Antibody variants against a ribosome-associated heat shock protein

The target is a Synergistales ribosome-associated heat shock protein implicated in recycling of the 50S subunit, or possibly one domain of it: MRLDKYLKLSCLVKRRSVAAEMIDAGAVRLNGRPVKPASDVSDGDIVSVAFPFRLVEARVISSDERALRRGEPAAEIVAERRLDPEKNPWDDQAESLQGGHK

The starting binder is an antibody Fv: VH: QVQLVESGGGVVRPGRSLRLSCAASGFTFSSYGLNWVRQAPGKGLEWVAYILYNGKKQYYRDSVKGRFTISRDDSKNTLYLQMNSLRTEDTAVYYCARRIATTTTVTGTYKYGMVWGLGTTVTVSS VL: DIVMTQSPLSLSVTPGEPASISCRSSQSDDDLGGDSPLDWYLQKPGHSPQLLIFLASDRASGVPDRFSGSGSGTEYTLKISRVEAEDVGVYYCMQAQFYTYTFGQGTKLEIK

In silico complex, binder last:
Amino acid sequence: MRLDKYLKLSCLVKRRSVAAEMIDAGAVRLNGRPVKPASDVSDGDIVSVAFPFRLVEARVISSDERALRRGEPAAEIVAERRLDPEKNPWDDQAESLQGGHK
Amino acid sequence: QVQLVESGGGVVRPGRSLRLSCAASGFTFSSYGLNWVRQAPGKGLEWVAYILYNGKKQYYRDSVKGRFTISRDDSKNTLYLQMNSLRTEDTAVYYCARRIATTTTVTGTYKYGMVWGLGTTVTVSS
Amino acid sequence: DIVMTQSPLSLSVTPGEPASISCRSSQSDDDLGGDSPLDWYLQKPGHSPQLLIFLASDRASGVPDRFSGSGSGTEYTLKISRVEAEDVGVYYCMQAQFYTYTFGQGTKLEIK
Repeated sequence: MRLDKYLKLSCLVKRRSVAAEMIDAGAVRLNGRPVKPASDVSDGDIVSVAFPFRLVEARVISSDERALRRGEPAAEIVAERRLDPEKNPWDDQAESLQGGHK
Repeated sequence: QVQLVESGGGVVRPGRSLRLSCAASGFTFSSYGLNWVRQAPGKGLEWVAYILYNGKKQYYRDSVKGRFTISRDDSKNTLYLQMNSLRTEDTAVYYCARRIATTTTVTGTYKYGMVWGLGTTVTVSS
Repeated sequence: DIVMTQSPLSLSVTPGEPASISCRSSQSDDDLGGDSPLDWYLQKPGHSPQLLIFLASDRASGVPDRFSGSGSGTEYTLKISRVEAEDVGVYYCMQAQFYTYTFGQGTKLEIK
């Protein structure tokens, strides 16, 4: 399934146009890697979504369009953390904070 | 310490251009997106433009789209605002701004909010 | 553009009395991952704005507990439980929507 469609159908993002804008801005990763709106999503993938103030990571339970339209579970949230809204969301904050501890 | 120092303001006639600069220090410039915010005399605060940390996306308030261009030069730690076709309603103090939401792990203390400089004044009048 | 509407635009308060300022957005925070990124700022005369509240309800460091924020979606409120003379100035709400921001018009608070 296309990533932008998956984000909408899974309700990780409410509007598909917002999902597309987030992907274009580099706010979405699939298995830790950069993606395009048409990137394929498979069951068991980890989708990471960087909202302005929160990073959400979800495991894909189902990427089957028919199943999702029937209301079957799409995603399991596996992690959430606070973000600095203007910082690169993929920078490791622990590295920044540990810089003087070697 | 985070520091943002704006420059390039002046008095110009309508239809003219100005380029504002913002010299940044005290943080890893290439890791952060940056804003321009303005305040007209006796008026409220107004967001103008934003540029993503990697420079690939820019966002503008509708009233400046097509006239203003935000850009960054990471090698110089400098943010720019190119302002073309200036109008009298663009008269304001312009601030370079960064939003912070960071904590330290040592004390649990964090700083949150907008950090901005003293601003640079743009006056557009005939 | 998103529009933030503050109410009232001007407020005169007797010292020691409560004050309430509302802010309404033309765009809901529904697409922001469960957060309500709405800030409240105070700009004292001759000064830069200072943060009071972030994420609708979280008090910034060093801000007295008489300031409180609430709301989500399109409606937000700043309350001052007991107004003091140092609270004079112009109050702004600001909503963050992804990579764009919108300030309200401001509310001028004065002491009677």

The site includes a target helix bearing Val18, Glu21, Met22 and Ala25, a hydrophobic patch at Pro52 and Phe53, and a largely polar stretch from Arg82 to Asp91. The heavy chain covers most of that stretch, the light chain covers most of the patch, and both reach the helix. Binder residues are labelled heavy or light and numbered sequentially along each chain; all other residues belong to the target. All structures and effects described here come from computation, and none has been measured in the laboratory.

The starting design is the current lead when heavy Y53S replaces a CDR-H2 tyrosine that rests against target Asn88. Predicted affinity falls sharply. The variant cannot be placed on the target with confidence, so its contacts are unknown, but serine is probably too small to supply the surface that the ring provides.

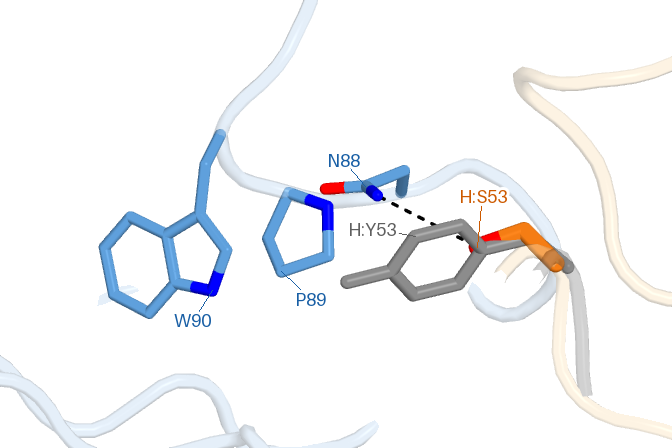
Heavy Y53S is shown with target Asn88, Pro89 and Trp90, with the old side chain in gray, the new one in orange and target residues in blue. These views use one predicted model apiece and draw its polar contacts as dashes; the text goes by what most predictions agree on, which may be fewer bonds.

Heavy Y112L changes a CDR-H3 tyrosine that only grazes target Phe53. Predicted affinity holds about level, and the mutation is not kept. The leucine brushes Phe53 and Pro85. Nearby, heavy Tyr110 gains a hydrogen bond to the backbone of target Leu83, while heavy Arg99 loses its packing against Phe53. Neither side chain at heavy position 112 seems to add much.

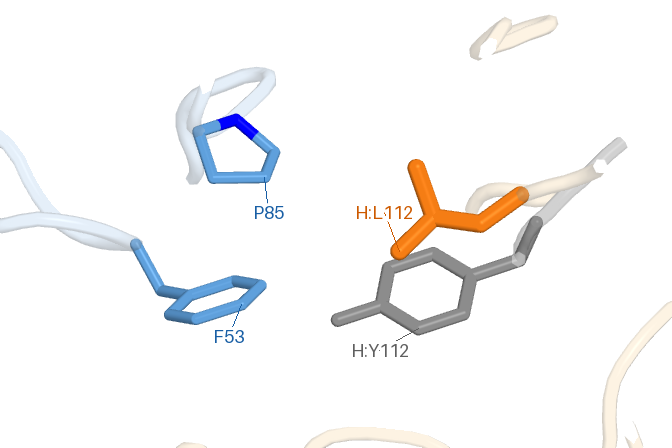
Heavy Y112L is shown with target Phe53 and Pro85.

In CDR-L3, light A96L enlarges an alanine that also makes only glancing contact with target Phe53. Predicted affinity rises, and this variant becomes the current lead. The leucine lies against target Pro52 and Pro85, although light Phe98 gives up its own contact with Pro52. Proline rings offer nonpolar surface, and the longer side chain probably fills space beside them that alanine leaves open.

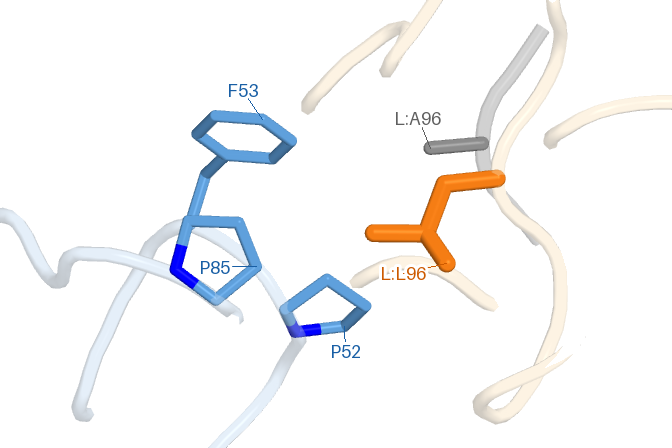
Light A96L is shown with target Pro52, Phe53 and Pro85.

Heavy S31Y alters a CDR-H1 serine that hydrogen-bonds to target Asp91 and pairs backbone to backbone with Asn88. The result is a large fall in predicted affinity, so serine stays. No reliable model of the complex emerges. A plausible explanation is that a bulky ring cannot fit where the two backbones approach so closely.

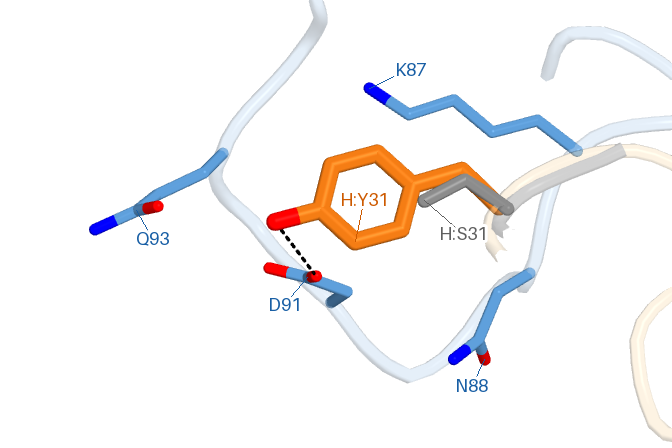
Heavy S31Y is shown with target Lys87, Asn88, Asp91 and Gln93.

Light F98L replaces a CDR-L3 phenylalanine that, in the current lead, leans on target Val18. Predicted affinity rises strongly, and the mutation is carried forward with light A96L. Light Leu98 settles against target Met22 and Pro52, and neighboring light Tyr99 gains contact with Glu21. A salt bridge from heavy Lys57 to target Asp24 is lost, as is a hydrogen bond from heavy Tyr112 to the Leu83 backbone. The smaller, branched side chain appears to fit between the helix and Pro52 well enough to outweigh those losses.

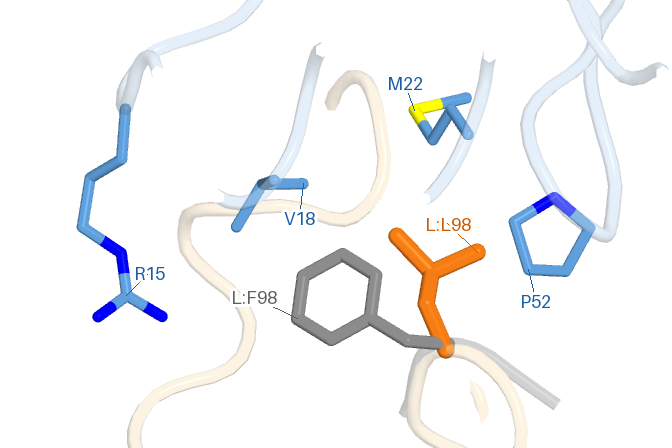
Light F98L is shown with target Arg15, Val18, Met22 and Pro52.

Heavy Y53L puts an aliphatic side chain in place of the tyrosine, which now touches both Asn88 and Pro89 of the target. Predicted affinity falls steeply, and the variant is set aside. Leucine keeps the Asn88 contact but misses Pro89, suggesting that hydrophobicity alone cannot replace the reach and flat face of the ring.

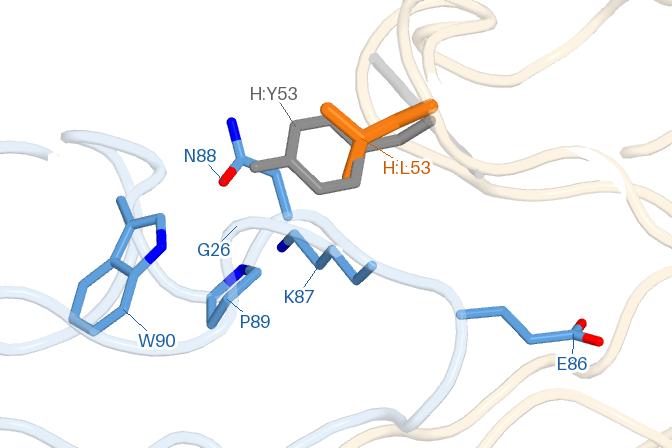
Heavy Y53L is shown with target Gly26 and the stretch from Glu86 to Trp90.

Light Y101H exchanges a CDR-L3 tyrosine that hydrogen-bonds to target Glu86. This brings a rise in predicted affinity, and the histidine joins the two leucines in the current lead. It still bonds to Glu86. Elsewhere, heavy Asn54 gains a hydrogen bond to the backbone of target Ala25, and a backbone hydrogen bond between heavy Arg99 and Glu86 disappears. A shorter donor may let the surrounding loops sit more comfortably, though the contacts do not establish this.

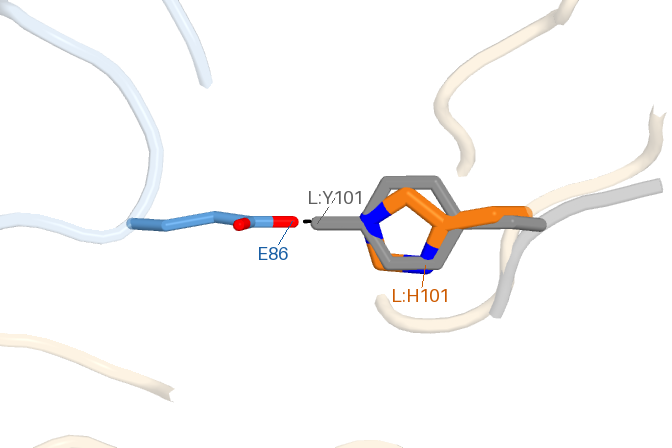
Light Y101H is shown with target Glu86.

With that histidine present, light L98F restores phenylalanine where leucine contacts target Met22 and Pro52. Predicted affinity falls a long way, so leucine is retained. The ring touches Val18 and Met22 but not Pro52. Heavy Asn54 loses its bond to Ala25 and light Tyr99 its contact with Glu21, and new CDR-H3 contacts do not compensate. Both directions of this swap favor leucine, probably for its shape.

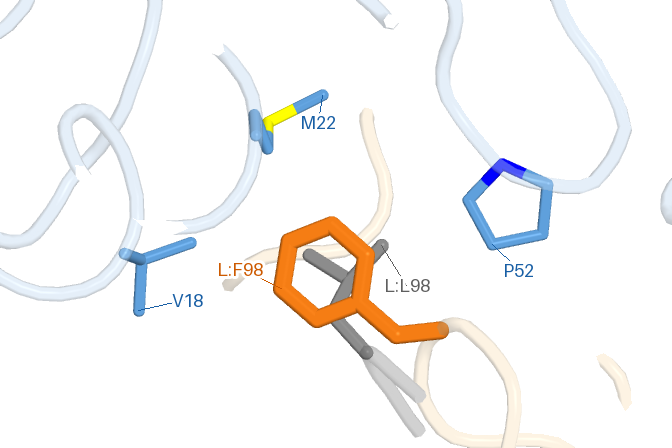
Light L98F is shown with target Val18, Met22 and Pro52.

Heavy T102G removes a CDR-H3 side chain that just reaches target Asp84. There is little change in predicted affinity, and the current lead stands. Glycine makes no consistent target contact, while heavy Tyr112 gains packing against Phe53 and Pro85. The threonine seems to contribute little.

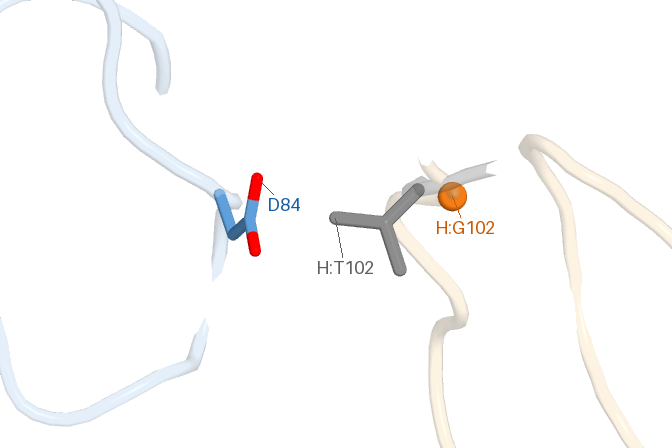
Heavy T102G is shown with target Asp84.

Heavy Y53I substitutes isoleucine for the tyrosine lying against target Asn88 and Pro89. Predicted affinity falls heavily, and tyrosine is kept. Like leucine, isoleucine holds Asn88 but not Pro89. The bond from heavy Asn54 to Ala25 also goes, although CDR-H3 picks up contacts. The serine, leucine and isoleucine results together suggest a need for the large aromatic side chain, without separating the role of its ring from that of its hydroxyl.

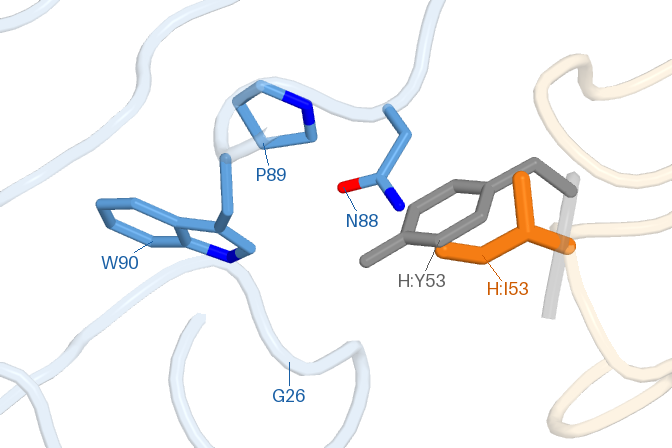
Heavy Y53I is shown with target Gly26, Asn88, Pro89 and Trp90.

Heavy T104D places a negative charge at a CDR-H3 position with no persistent target contact. Predicted affinity is essentially unchanged, and the mutation is not adopted. The aspartate finds no lasting partner either, which likely explains the result. Heavy Tyr112 and light Leu96 gain contact with target Phe53, and light Asp30 loses its salt bridge to Lys14.

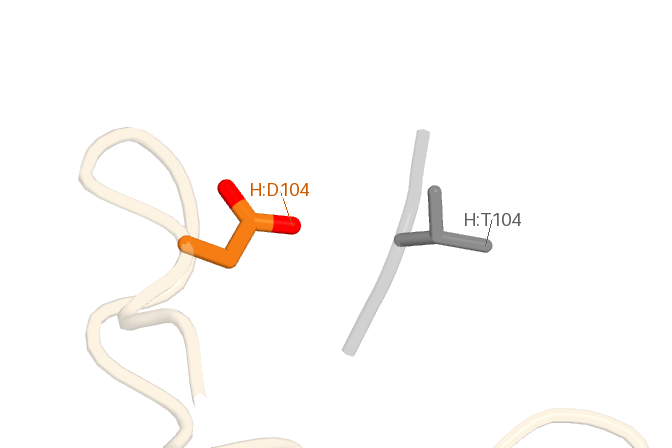
Heavy T104D is shown with the old binder laid onto the new pose and no target residue close enough to draw.

Heavy L52D introduces the same charge in CDR-H2, where leucine sits against target Ala25. A large fall in predicted affinity follows, leaving the current lead in place. Aspartate hardly meets Ala25, and the polar contacts around it rearrange. Heavy Lys57 switches its salt bridge from target Glu21 to Asp24, heavy Tyr59 loses its hydrogen bond to Glu21, and heavy Asn54 loses its bond to Ala25. A carboxylate is probably costly beside an alanine methyl group on an already acidic helix.

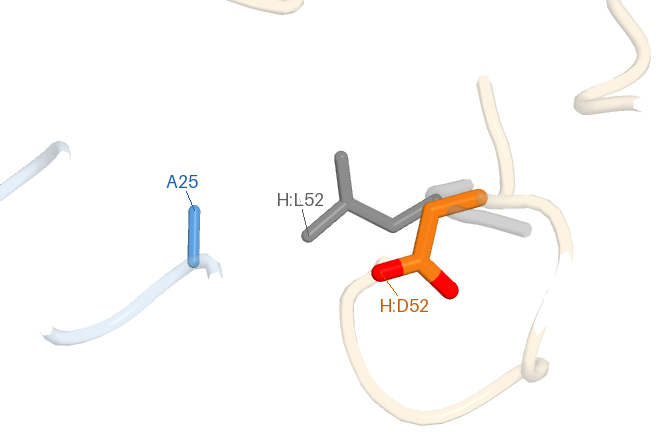
Heavy L52D is shown with target Ala25.

In CDR-L1, light D30S neutralizes an aspartate that lies against target Lys14 and forms a salt bridge with it. Predicted affinity scarcely moves, and aspartate stays. Serine keeps the contact without the charge pairing. That bridge also vanishes without evident cost in the heavy T104D variant, so it is probably worth little.

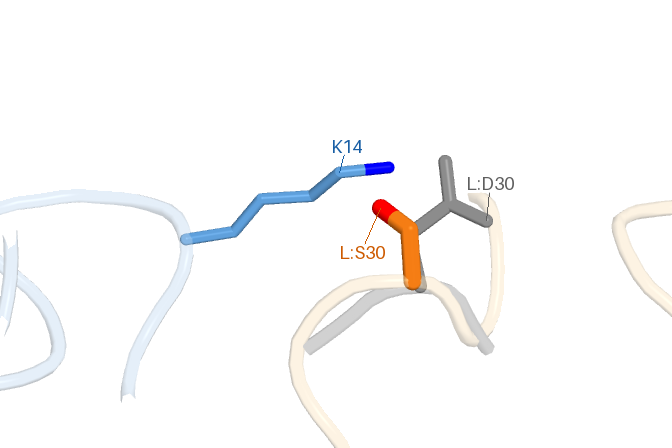
Light D30S is shown with target Lys14.

Light L55E changes a CDR-L2 leucine that rests on target Phe53. Predicted affinity falls, and the variant is dropped. Glutamate still touches Phe53, but light Asp35 loses its salt bridge to target Arg82 and comes against Phe53 as well. Some heavy chain contacts are gained without making up the difference. The charged side chain is likely a poorer partner for the aromatic ring and may also repel light Asp35.

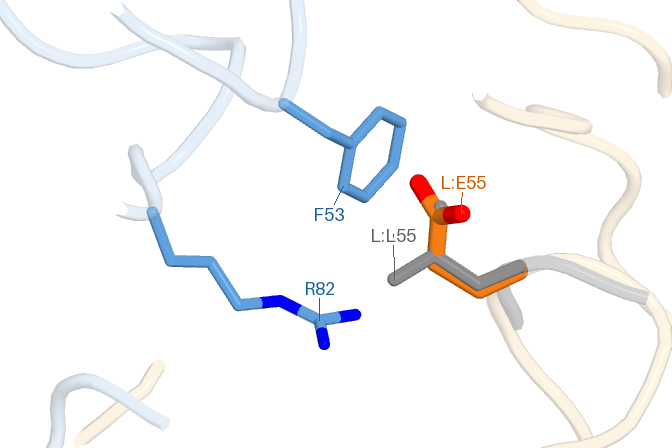
Light L55E is shown with target Phe53 and Arg82.

Light D31E lengthens a CDR-L1 aspartate that forms a salt bridge with target Arg15 and touches Val18. Predicted affinity stays about the same, so the current lead is unchanged. Glutamate preserves both interactions, packs against Lys14 and hydrogen-bonds to the backbone of Lys14 and Arg15. The contacts alone do not explain why these additions bring no gain.

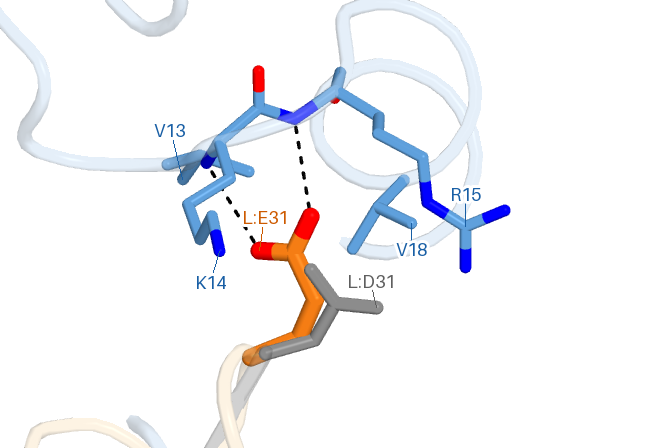
Light D31E is shown with target Val13, Lys14, Arg15 and Val18.

Light D31Y replaces the same aspartate, the partner of target Arg15 and Val18, with an uncharged ring. Predicted affinity again holds steady, and the mutation is not taken up. Tyrosine keeps the Val18 contact, but the salt bridge to Arg15 is lost, along with that from light Asp30 to Lys14. Added packing elsewhere, including light Leu96 on Phe53, may compensate, or these charge pairs may simply be weak.

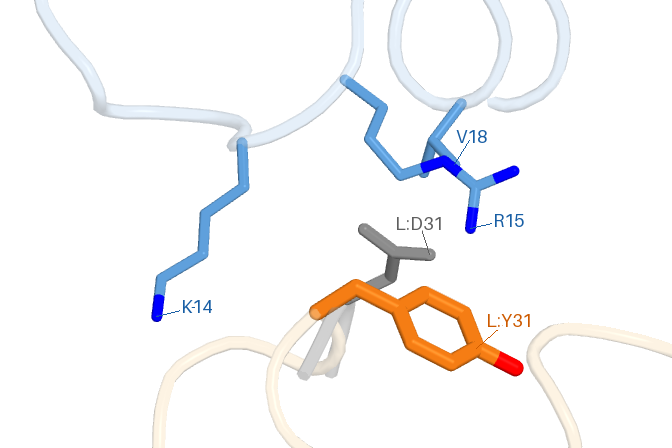
Light D31Y is shown with target Lys14, Arg15 and Val18.

Heavy T102A trims the threonine that skims target Asp84. No real shift in predicted affinity results, and threonine remains. Alanine has no stable target contact, and the bridge from light Asp30 to Lys14 drops out once more. As with glycine, the result suggests a peripheral position.

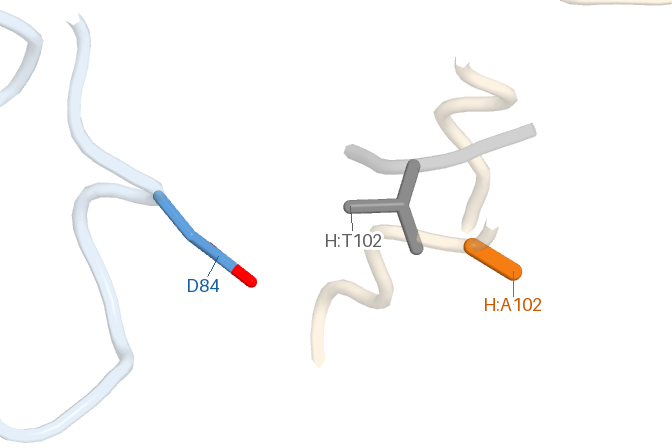
Heavy T102A is shown with target Asp84.

The best design overall carries light A96L, F98L and Y101H. Its predicted affinity is far above that of the start, and its interface is modelled with confidence. Its sequence is: VH: QVQLVESGGGVVRPGRSLRLSCAASGFTFSSYGLNWVRQAPGKGLEWVAYILYNGKKQYYRDSVKGRFTISRDDSKNTLYLQMNSLRTEDTAVYYCARRIATTTTVTGTYKYGMVWGLGTTVTVSS VL: DIVMTQSPLSLSVTPGEPASISCRSSQSDDDLGGDSPLDWYLQKPGHSPQLLIFLASDRASGVPDRFSGSGSGTEYTLKISRVEAEDVGVYYCMQLQLYTHTFGQGTKLEIK

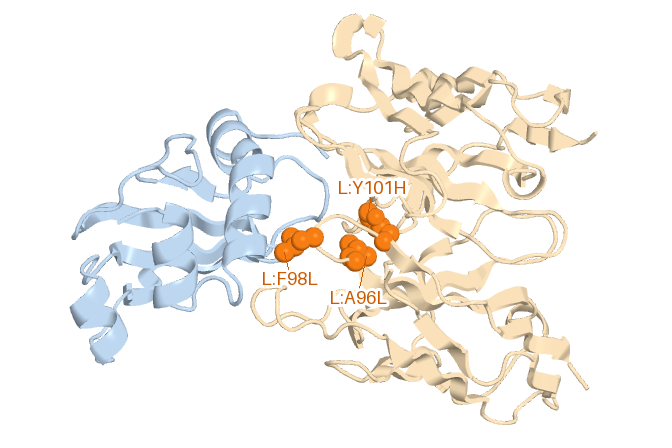
The whole final complex is shown with the target in pale blue, the binder in pale orange and the side chains changed by light A96L, F98L and Y101H as orange spheres.

Against this target, the predictions favor nonpolar side chains sized to the surface around Met22, Pro52 and Pro85. Leucine is strongly preferred to phenylalanine at light 98. It is also preferred to alanine at light 96, although its packing there varies between models and is not prominent in the final one. At light 101, histidine is favored over tyrosine as a hydrogen-bond partner for target Glu86. Heavy Gly33, Asn35 and Tyr50 also surround Glu86, heavy Lys57 and Tyr59 hold Glu21, and light Asp35 pairs with target Arg54 and Arg82, but no variant tests those binder residues directly.

The predictions also favor keeping tyrosine at heavy 53 against Asn88 and Pro89, a small serine at heavy 31 beside Asn88 and Asp91, and leucines at heavy 52 and light 55 over target Ala25 and Phe53, respectively. They argue against smaller, nonaromatic residues at heavy 53, a bulky ring at heavy 31, and acidic replacements for either leucine. Heavy 102, 104 and 112 and light 30 and 31 tolerate the mutations tried, with no predicted gain even where new hydrogen bonds appear.